# Side-chain variation in a minibinder against a Bacteroidales acyltransferase

The target is an acyltransferase from Bacteroidales, represented by this sequence: MGEHWTKASGVVIQNPQCIFFGCDVGIGKNTYFIPIVEHLGNKYSPKITVGDGTWIGIRNSFAAIHGITIGKNVLFAGYVHVTDHSHGYEDINMPISKQPLISKGPVIIEDECWLGFSCEILSGVHIGRHSIIAARAVVTKDVPPYSIVAGNPARIVKKYNFETNKWERN

The starting design is a minibinder of 75 residues: GSSARVRFVFEFEVRQPDGKTSKETIEVEVPEKDAKYNKVLNQALKELAAQLKEKGIPSNSAVVNIRLLSKERLN

Modelled complex:
Amino acid sequence: MGEHWTKASGVVIQNPQCIFFGCDVGIGKNTYFIPIVEHLGNKYSPKITVGDGTWIGIRNSFAAIHGITIGKNVLFAGYVHVTDHSHGYEDINMPISKQPLISKGPVIIEDECWLGFSCEILSGVHIGRHSIIAARAVVTKDVPPYSIVAGNPARIVKKYNFETNKWERN
Amino acid sequence: GSSARVRFVFEFEVRQPDGKTSKETIEVEVPEKDAKYNKVLNQALKELAAQLKEKGIPSNSAVVNIRLLSKERLN
Repeated sequence: MGEHWTKASGVVIQNPQCIFFGCDVGIGKNTYFIPIVEHLGNKYSPKITVGDGTWIGIRNSFAAIHGITIGKNVLFAGYVHVTDHSHGYEDINMPISKQPLISKGPVIIEDECWLGFSCEILSGVHIGRHSIIAARAVVTKDVPPYSIVAGNPARIVKKYNFETNKWERN
Repeated sequence: GSSARVRFVFEFEVRQPDGKTSKETIEVEVPEKDAKYNKVLNQALKELAAQLKEKGIPSNSAVVNIRLLSKERLN
């Protein structure tokens, strides 16, 4: 039996046609990939891609109705949640559980990012290259490249200054 | 490229929404030059989806375990 990265127990993949893994990807125990193709009669064609060399820790979740694109050499700690959608809620005359899913668009996490323990990435967010999401941050807006964000909602706390070659407080 | 071929045999454990489970076997044979685990797994996942559809297993069923049972160079 050759080496395989999915020997970690409890990895869950729904709708396996929707998922693409790059080379040298590592995935920790109990991580879930949940591309959703139908909800309340609405059809979706999501795609979840994981770029080469990306390491995903334990109990992460990736849920998509449009898409989640993860670049190369991204580091996920444990318990990270990424979703490109939420339940609709604007119609006060209908239970939230019966409203269609809504989305601000796909999630993109560019190369070389580090996503800290138990952070959340919400719909429509684009995280630029080599950025850091602090532990327990909730990211609701795009993150520029070479930036560190923290908090709920997340805010930029440092940026890399290419003129001084230092990570500097924002 | 080598003319040798490599056969991968995967076992997937699949759980349906009603709780029923099954073990599904997918064999993928590729030229040795294409025998990278990730490429073969991606192909196996596509073939699994087709196999589940052919058997009438609901599309919202979940793969809950993946095992590589064998990798064998042929010839």

The site lies near the beginning of the target sequence, where a strand (V12 to Q14) leads through a short helix (P16 to C18) into a hydrophobic strand (I19 to F21). In the starting design, the binder's first helix lays N38, N42, L45 and A49 along the target between P16 and C23, while its third strand pairs with target I13 through V63. Further contacts reach target M1, W5 and T6.

All structures and outcomes described here are computational predictions, not measurements. Each variant is compared with its parent, the best design up to that point, and mutations always refer to the binder.

## 1. S61T

The binder is altered by S61T, and its predicted grip on the target loosens. In the parent, this loop serine only grazes target I13, Q14 and N15. With threonine, the binder cannot be placed reliably. A branched side chain may suit the loop poorly, but such faint contacts do not explain the loss.

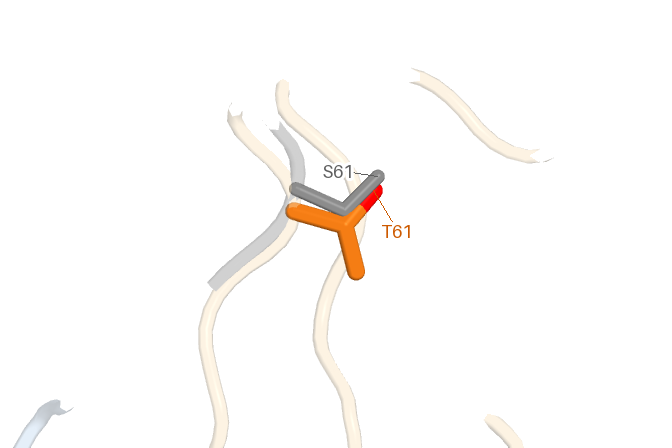
S61T, with the old side chain in gray and the new in orange; target residues, blue in the close-ups, are here too distant to be drawn. Each close-up shows one of several predicted models, with close polar atoms joined by dashes; the discussion ignores those that don't recur across predictions.

## 2. N42R

The binder with N42R is expected to bind less avidly than the parent. From the first helix, N42 rests against target F20 and hydrogen-bonds to the backbone of target F21. The variant has no dependable pose, perhaps because arginine is too long to reproduce that close approach to the backbone.

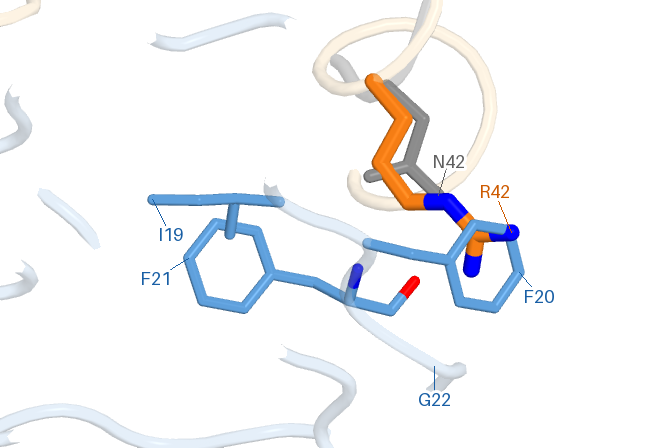
N42R laid onto the parent's pose, beside target I19, F20, F21 and G22.

## 3. A62Q

For A62Q, the model expects binding to rise. Alanine in the third strand scarcely reaches target V12, I13 and Q14, whereas glutamine settles against V12. Its methylene groups probably cover nonpolar surface that a methyl group leaves open. A62Q is carried forward.

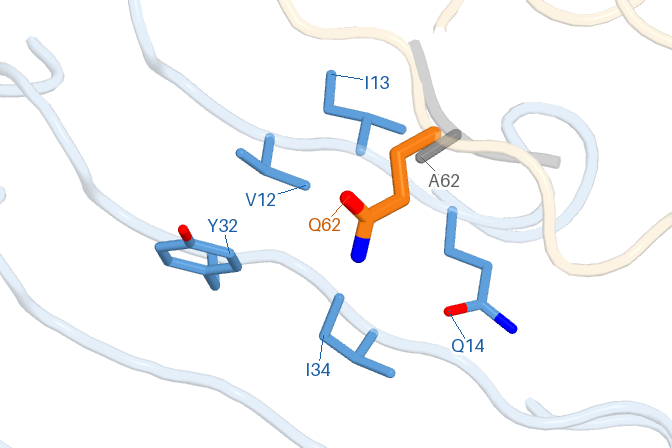
A62Q with target V12, I13, Q14, Y32 and I34.

## 4. A49H + S61Y + V63I

With A49H + S61Y + V63I, the modelled grip becomes much looser. In the parent, helical A49 lies against target Q17, S61 skims target I13 to N15, and V63 both packs and pairs backbones with target I13. The variant cannot be positioned with confidence. Each mutation adds bulk, so crowding is plausible, but none can be blamed individually.

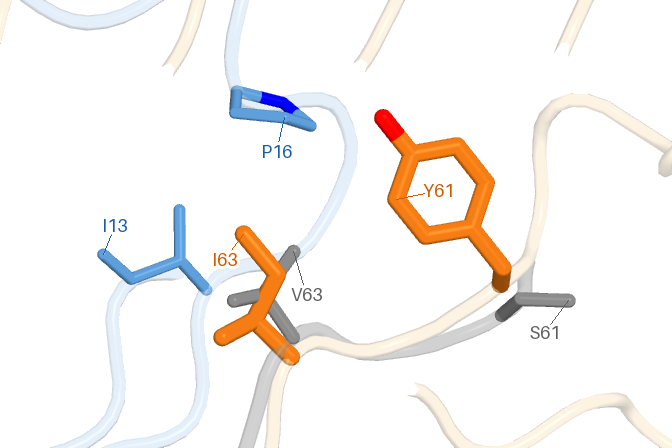
S61Y + V63I with target I13 and P16.

## 5. N65Y

The N65Y variant is predicted to bind less avidly than the parent. The loop asparagine brushes target V11, and tyrosine extends toward target T6, K7 and S9 as well, without settling on any of them. The ring apparently finds no surface to nestle into, although these glancing contacts leave the decline unexplained.

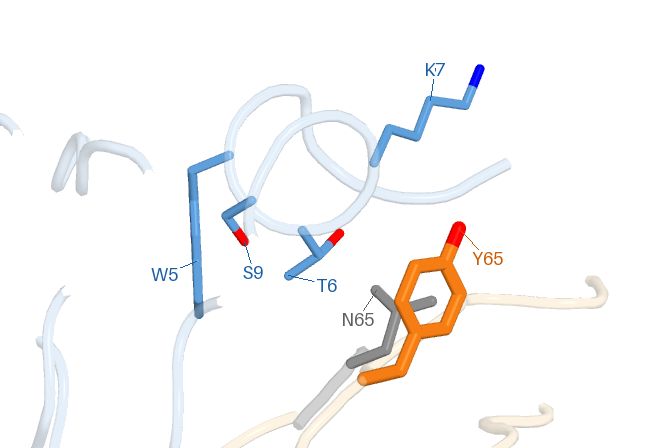
N65Y with target W5, T6, K7 and S9.

## 6. N42W

For N42W, predicted binding falls sharply. In the current parent, N42 lies against target F20 and F21 and bonds to the F21 backbone. Tryptophan yields no trustworthy arrangement of the complex. Although the neighbours are aromatic, the indole is probably too large to fit where the small amide makes its bond.

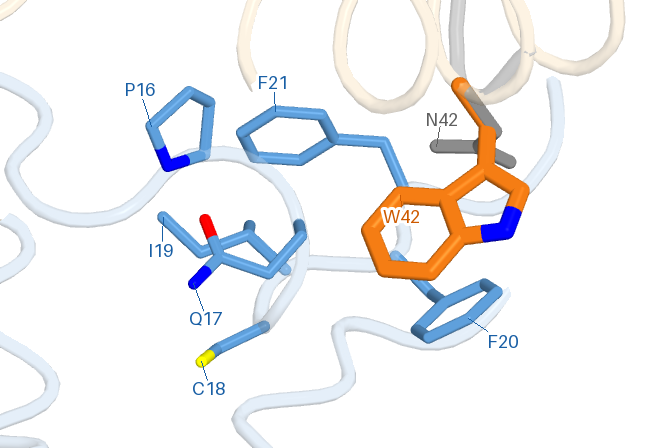
N42W superimposed on the parent's pose, with target P16 through F21.

## 7. N42F

The mutation N42F greatly loosens the computed grip. Phenylalanine is smaller than tryptophan, yet the binder's placement is again uncertain. Its side chain cannot hydrogen-bond to the backbone of target F21, and the result suggests that a ring beside target F20 is no substitute for that bond.

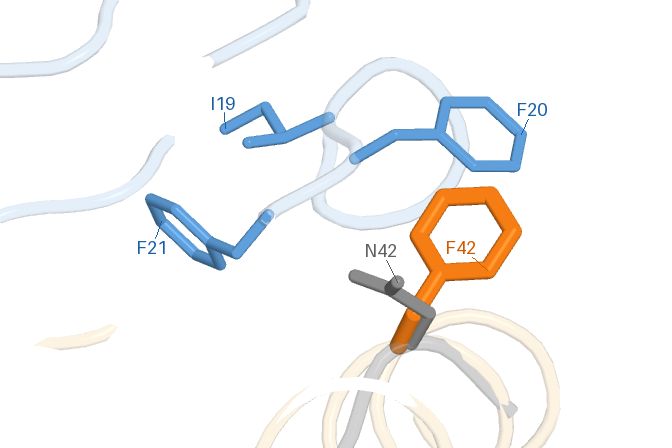
N42F laid onto the parent's pose, with target I19, F20 and F21.

## 8. K46R + A49V + L68P

The binder with K46R + A49V + L68P is expected to bind far less avidly than the parent. On the parent's helix, K46 meets target F20 and A49 meets target Q17, while L68 in the fourth strand has no lasting contact. No reliable complex emerges for the variant. Valine could crowd target Q17, or proline, which lacks a backbone NH, could disrupt the binder's sheet, but the effects of the three mutations cannot be separated.

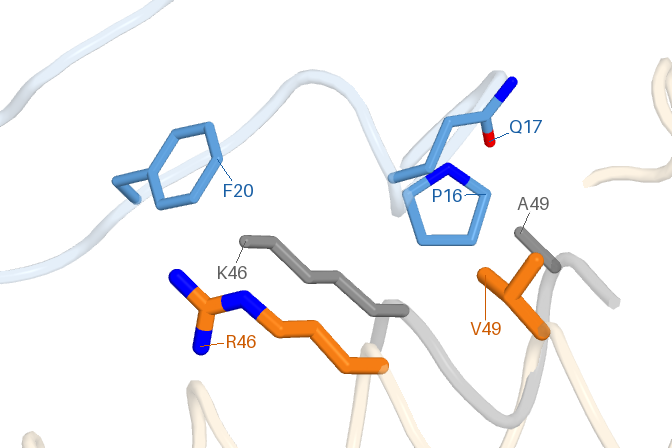
K46R + A49V with target P16, Q17 and F20.

## 9. L45K

For L45K, the model expects a steep fall in binding. L45 projects from the helix onto target P16 and F21, and with lysine the binder has no well-defined position. The likely cost is that of placing a charge against nonpolar rings, which cannot replace the water it gives up.

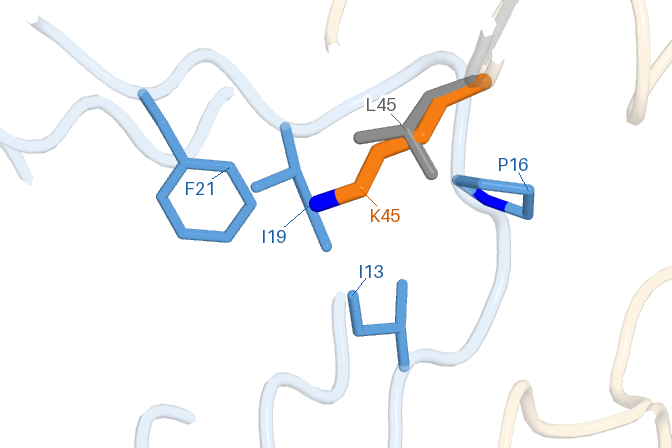
L45K superimposed on the parent's pose, with target I13, P16, I19 and F21.

## 10. V64R

The binder is altered by V64R, and its predicted grip tightens markedly. Valine in the third strand only skirts target G10, V11 and V12, whereas arginine packs against V12, presumably with its aliphatic stem. Elsewhere, binder N60 gains a backbone hydrogen bond to target Q14, and binder V63 comes to rest on target P16. These changes suggest that the strand and its adjoining loop seat more closely. V64R joins A62Q in the parent.

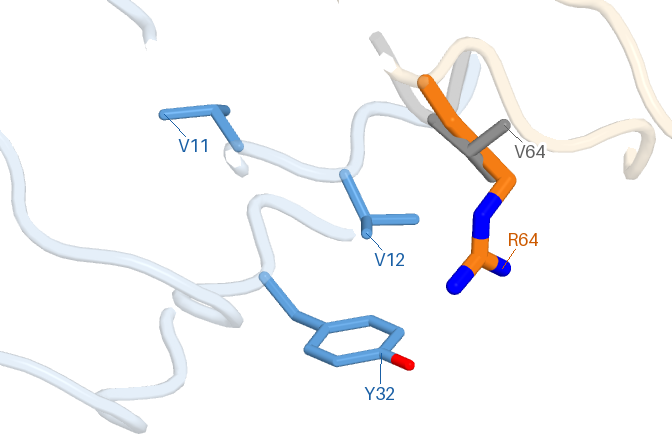
V64R with target V11, V12 and Y32.

## 11. R64L

The R64L variant is predicted to bind less avidly than the parent. Leucine keeps the contact with target V12, but binder L41 loses its packing against target F21. Touching V12 therefore seems insufficient by itself, and arginine's reach or polar tip may influence how the whole binder sits. R64 is retained.

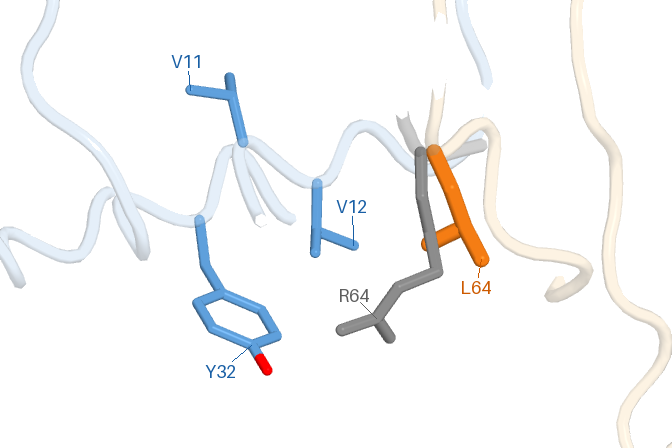
R64L with target V11, V12 and Y32.

## 12. N42D

For N42D, computed binding drops heavily. The parent's contacts with target F20 and the F21 backbone give way to an uncertain pose. Aspartate has nearly the shape of asparagine, so bulk is an unlikely cause, but it is charged and cannot donate a side-chain hydrogen bond. Together with the arginine and aromatic variants, this points to a need for a compact, neutral donor.

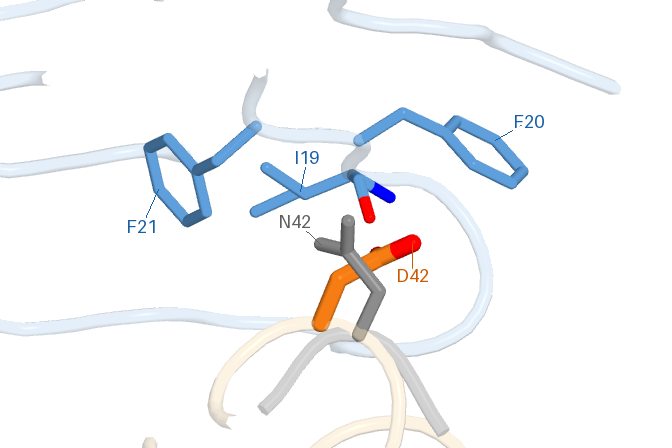
N42D with target I19, F20 and F21.

## 13. K46Q + A49G + L68V

With K46Q + A49G + L68V, the modelled grip tightens. K46 has no persistent contact in this parent, whereas Q46 hydrogen-bonds to the backbone of target Q17 and lies against target Q17 and F20. A49 packs against target P16 and Q17, which glycine merely brushes. L68 grazes target E3, and valine makes no stable contact.

The new hydrogen bond is an attractive explanation, and glycine may allow the helix to approach more closely, but no variant isolates either effect. All three mutations are carried forward.

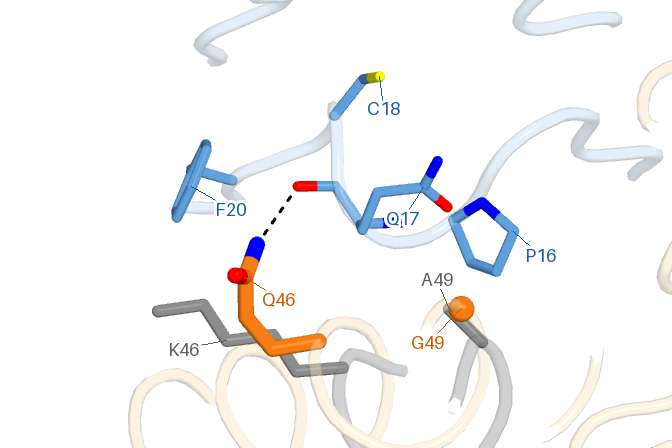
K46Q + A49G with target P16, Q17, C18 and F20.

## 14. R64Y

The binder with R64Y is expected to bind about as avidly as the parent. Arginine's packing on target V12 is exchanged for light contact with target V11 and V12, so the contacts alone do not account for the tie. Tyrosine and arginine are both long and polar at the tip, which may distinguish them from valine and leucine. The parent keeps R64.

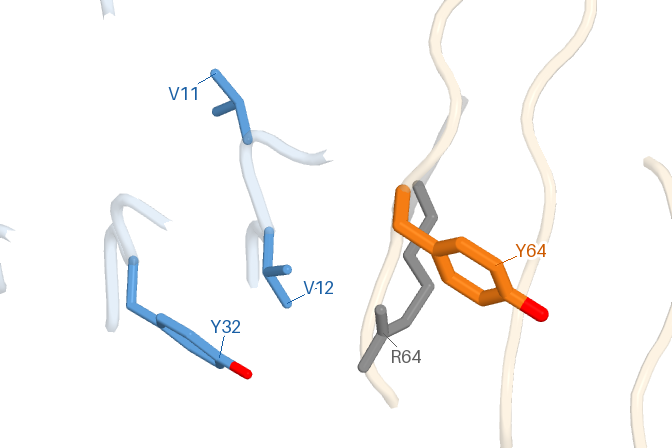
R64Y with target V11, V12 and Y32.

## 15. L45M

For L45M, the model expects binding to hold roughly steady. Methionine preserves leucine's contacts with target P16 and F21 and also reaches target I19, without evident benefit. In contrast to lysine, it is uncharged and hydrophobic, which appears to be what this patch requires. L45 stays.

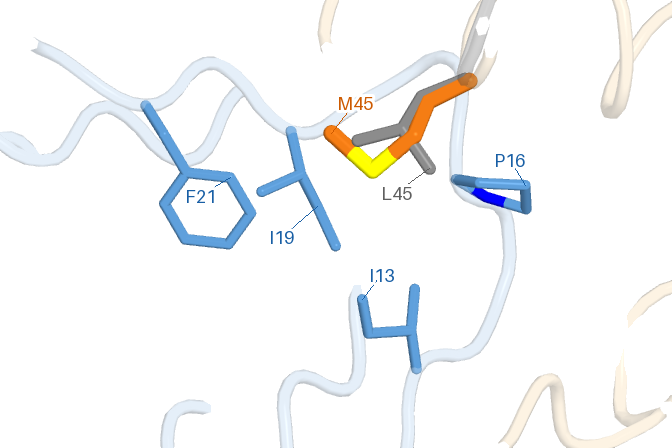
L45M with target I13, P16, I19 and F21.

## 16. K36Y

The mutation K36Y leaves the predicted grip much as it was. The loop lysine has no regular partner on the target, while tyrosine leans on target H4. This contact lies outside the main site and may be too peripheral to matter. The mutation is not adopted.

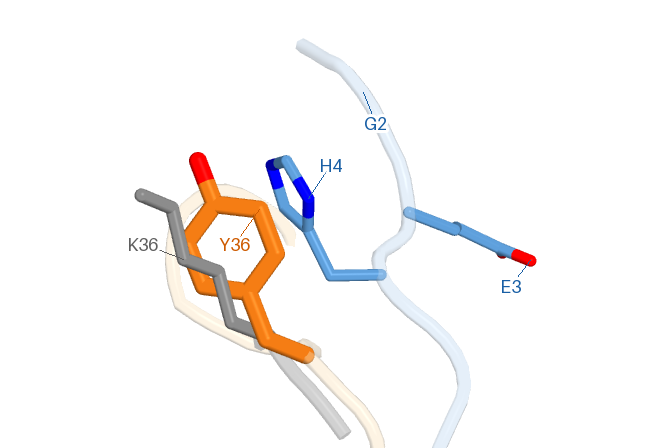
K36Y with target G2, E3 and H4.

## The preferred design and its interface

The best design of the series is variant 13, which carries K46Q + A49G + A62Q + V64R + L68V and is predicted to bind far better than the starting design. Its sequence is: GSSARVRFVFEFEVRQPDGKTSKETIEVEVPEKDAKYNKVLNQALQELGAQLKEKGIPSNSQVRNIRVLSKERLN

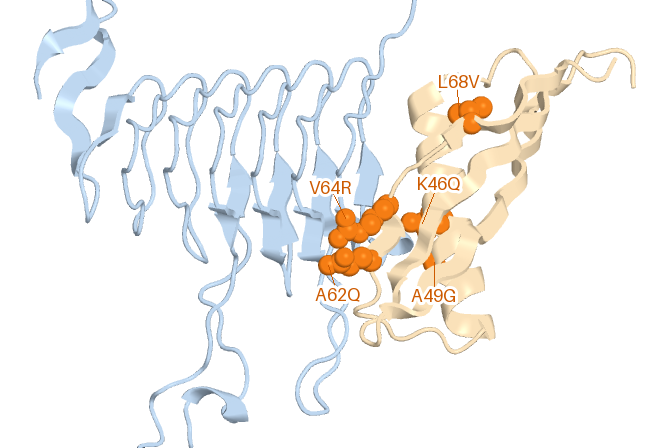
The final complex, with the target in pale blue, the binder in pale orange and the side chains that differ from the start as orange spheres.

The predictions favor a binder that combines hydrogen bonds to the target's backbone with packing on the nonpolar side chains nearby. On the binder's helix, neutral amides supply the bonds: N38 and N42 to target F21, and Q46 to target Q17. Position 42 is best left as asparagine, since the charged and aromatic replacements all lower predicted binding. Position 45 calls for a hydrophobic residue such as leucine or methionine over target P16 and F21, with binder L48 also covering P16. Glutamine at 46, glycine at 49 and valine at 68 are supported only as a set.

On the binder's third strand, V63 pairs with target I13 and packs against target P16, while the backbone of binder S59 in the preceding loop bonds to target N15. Long side chains with polar ends are favored beside target V12, namely glutamine at 62 and arginine or tyrosine at 64. The predictions argue against lysine at 45, valine or leucine at 64, threonine at 61 and tyrosine at 65. They also disfavor both combinations that enlarge residue 49, although its own share in those losses remains unknown.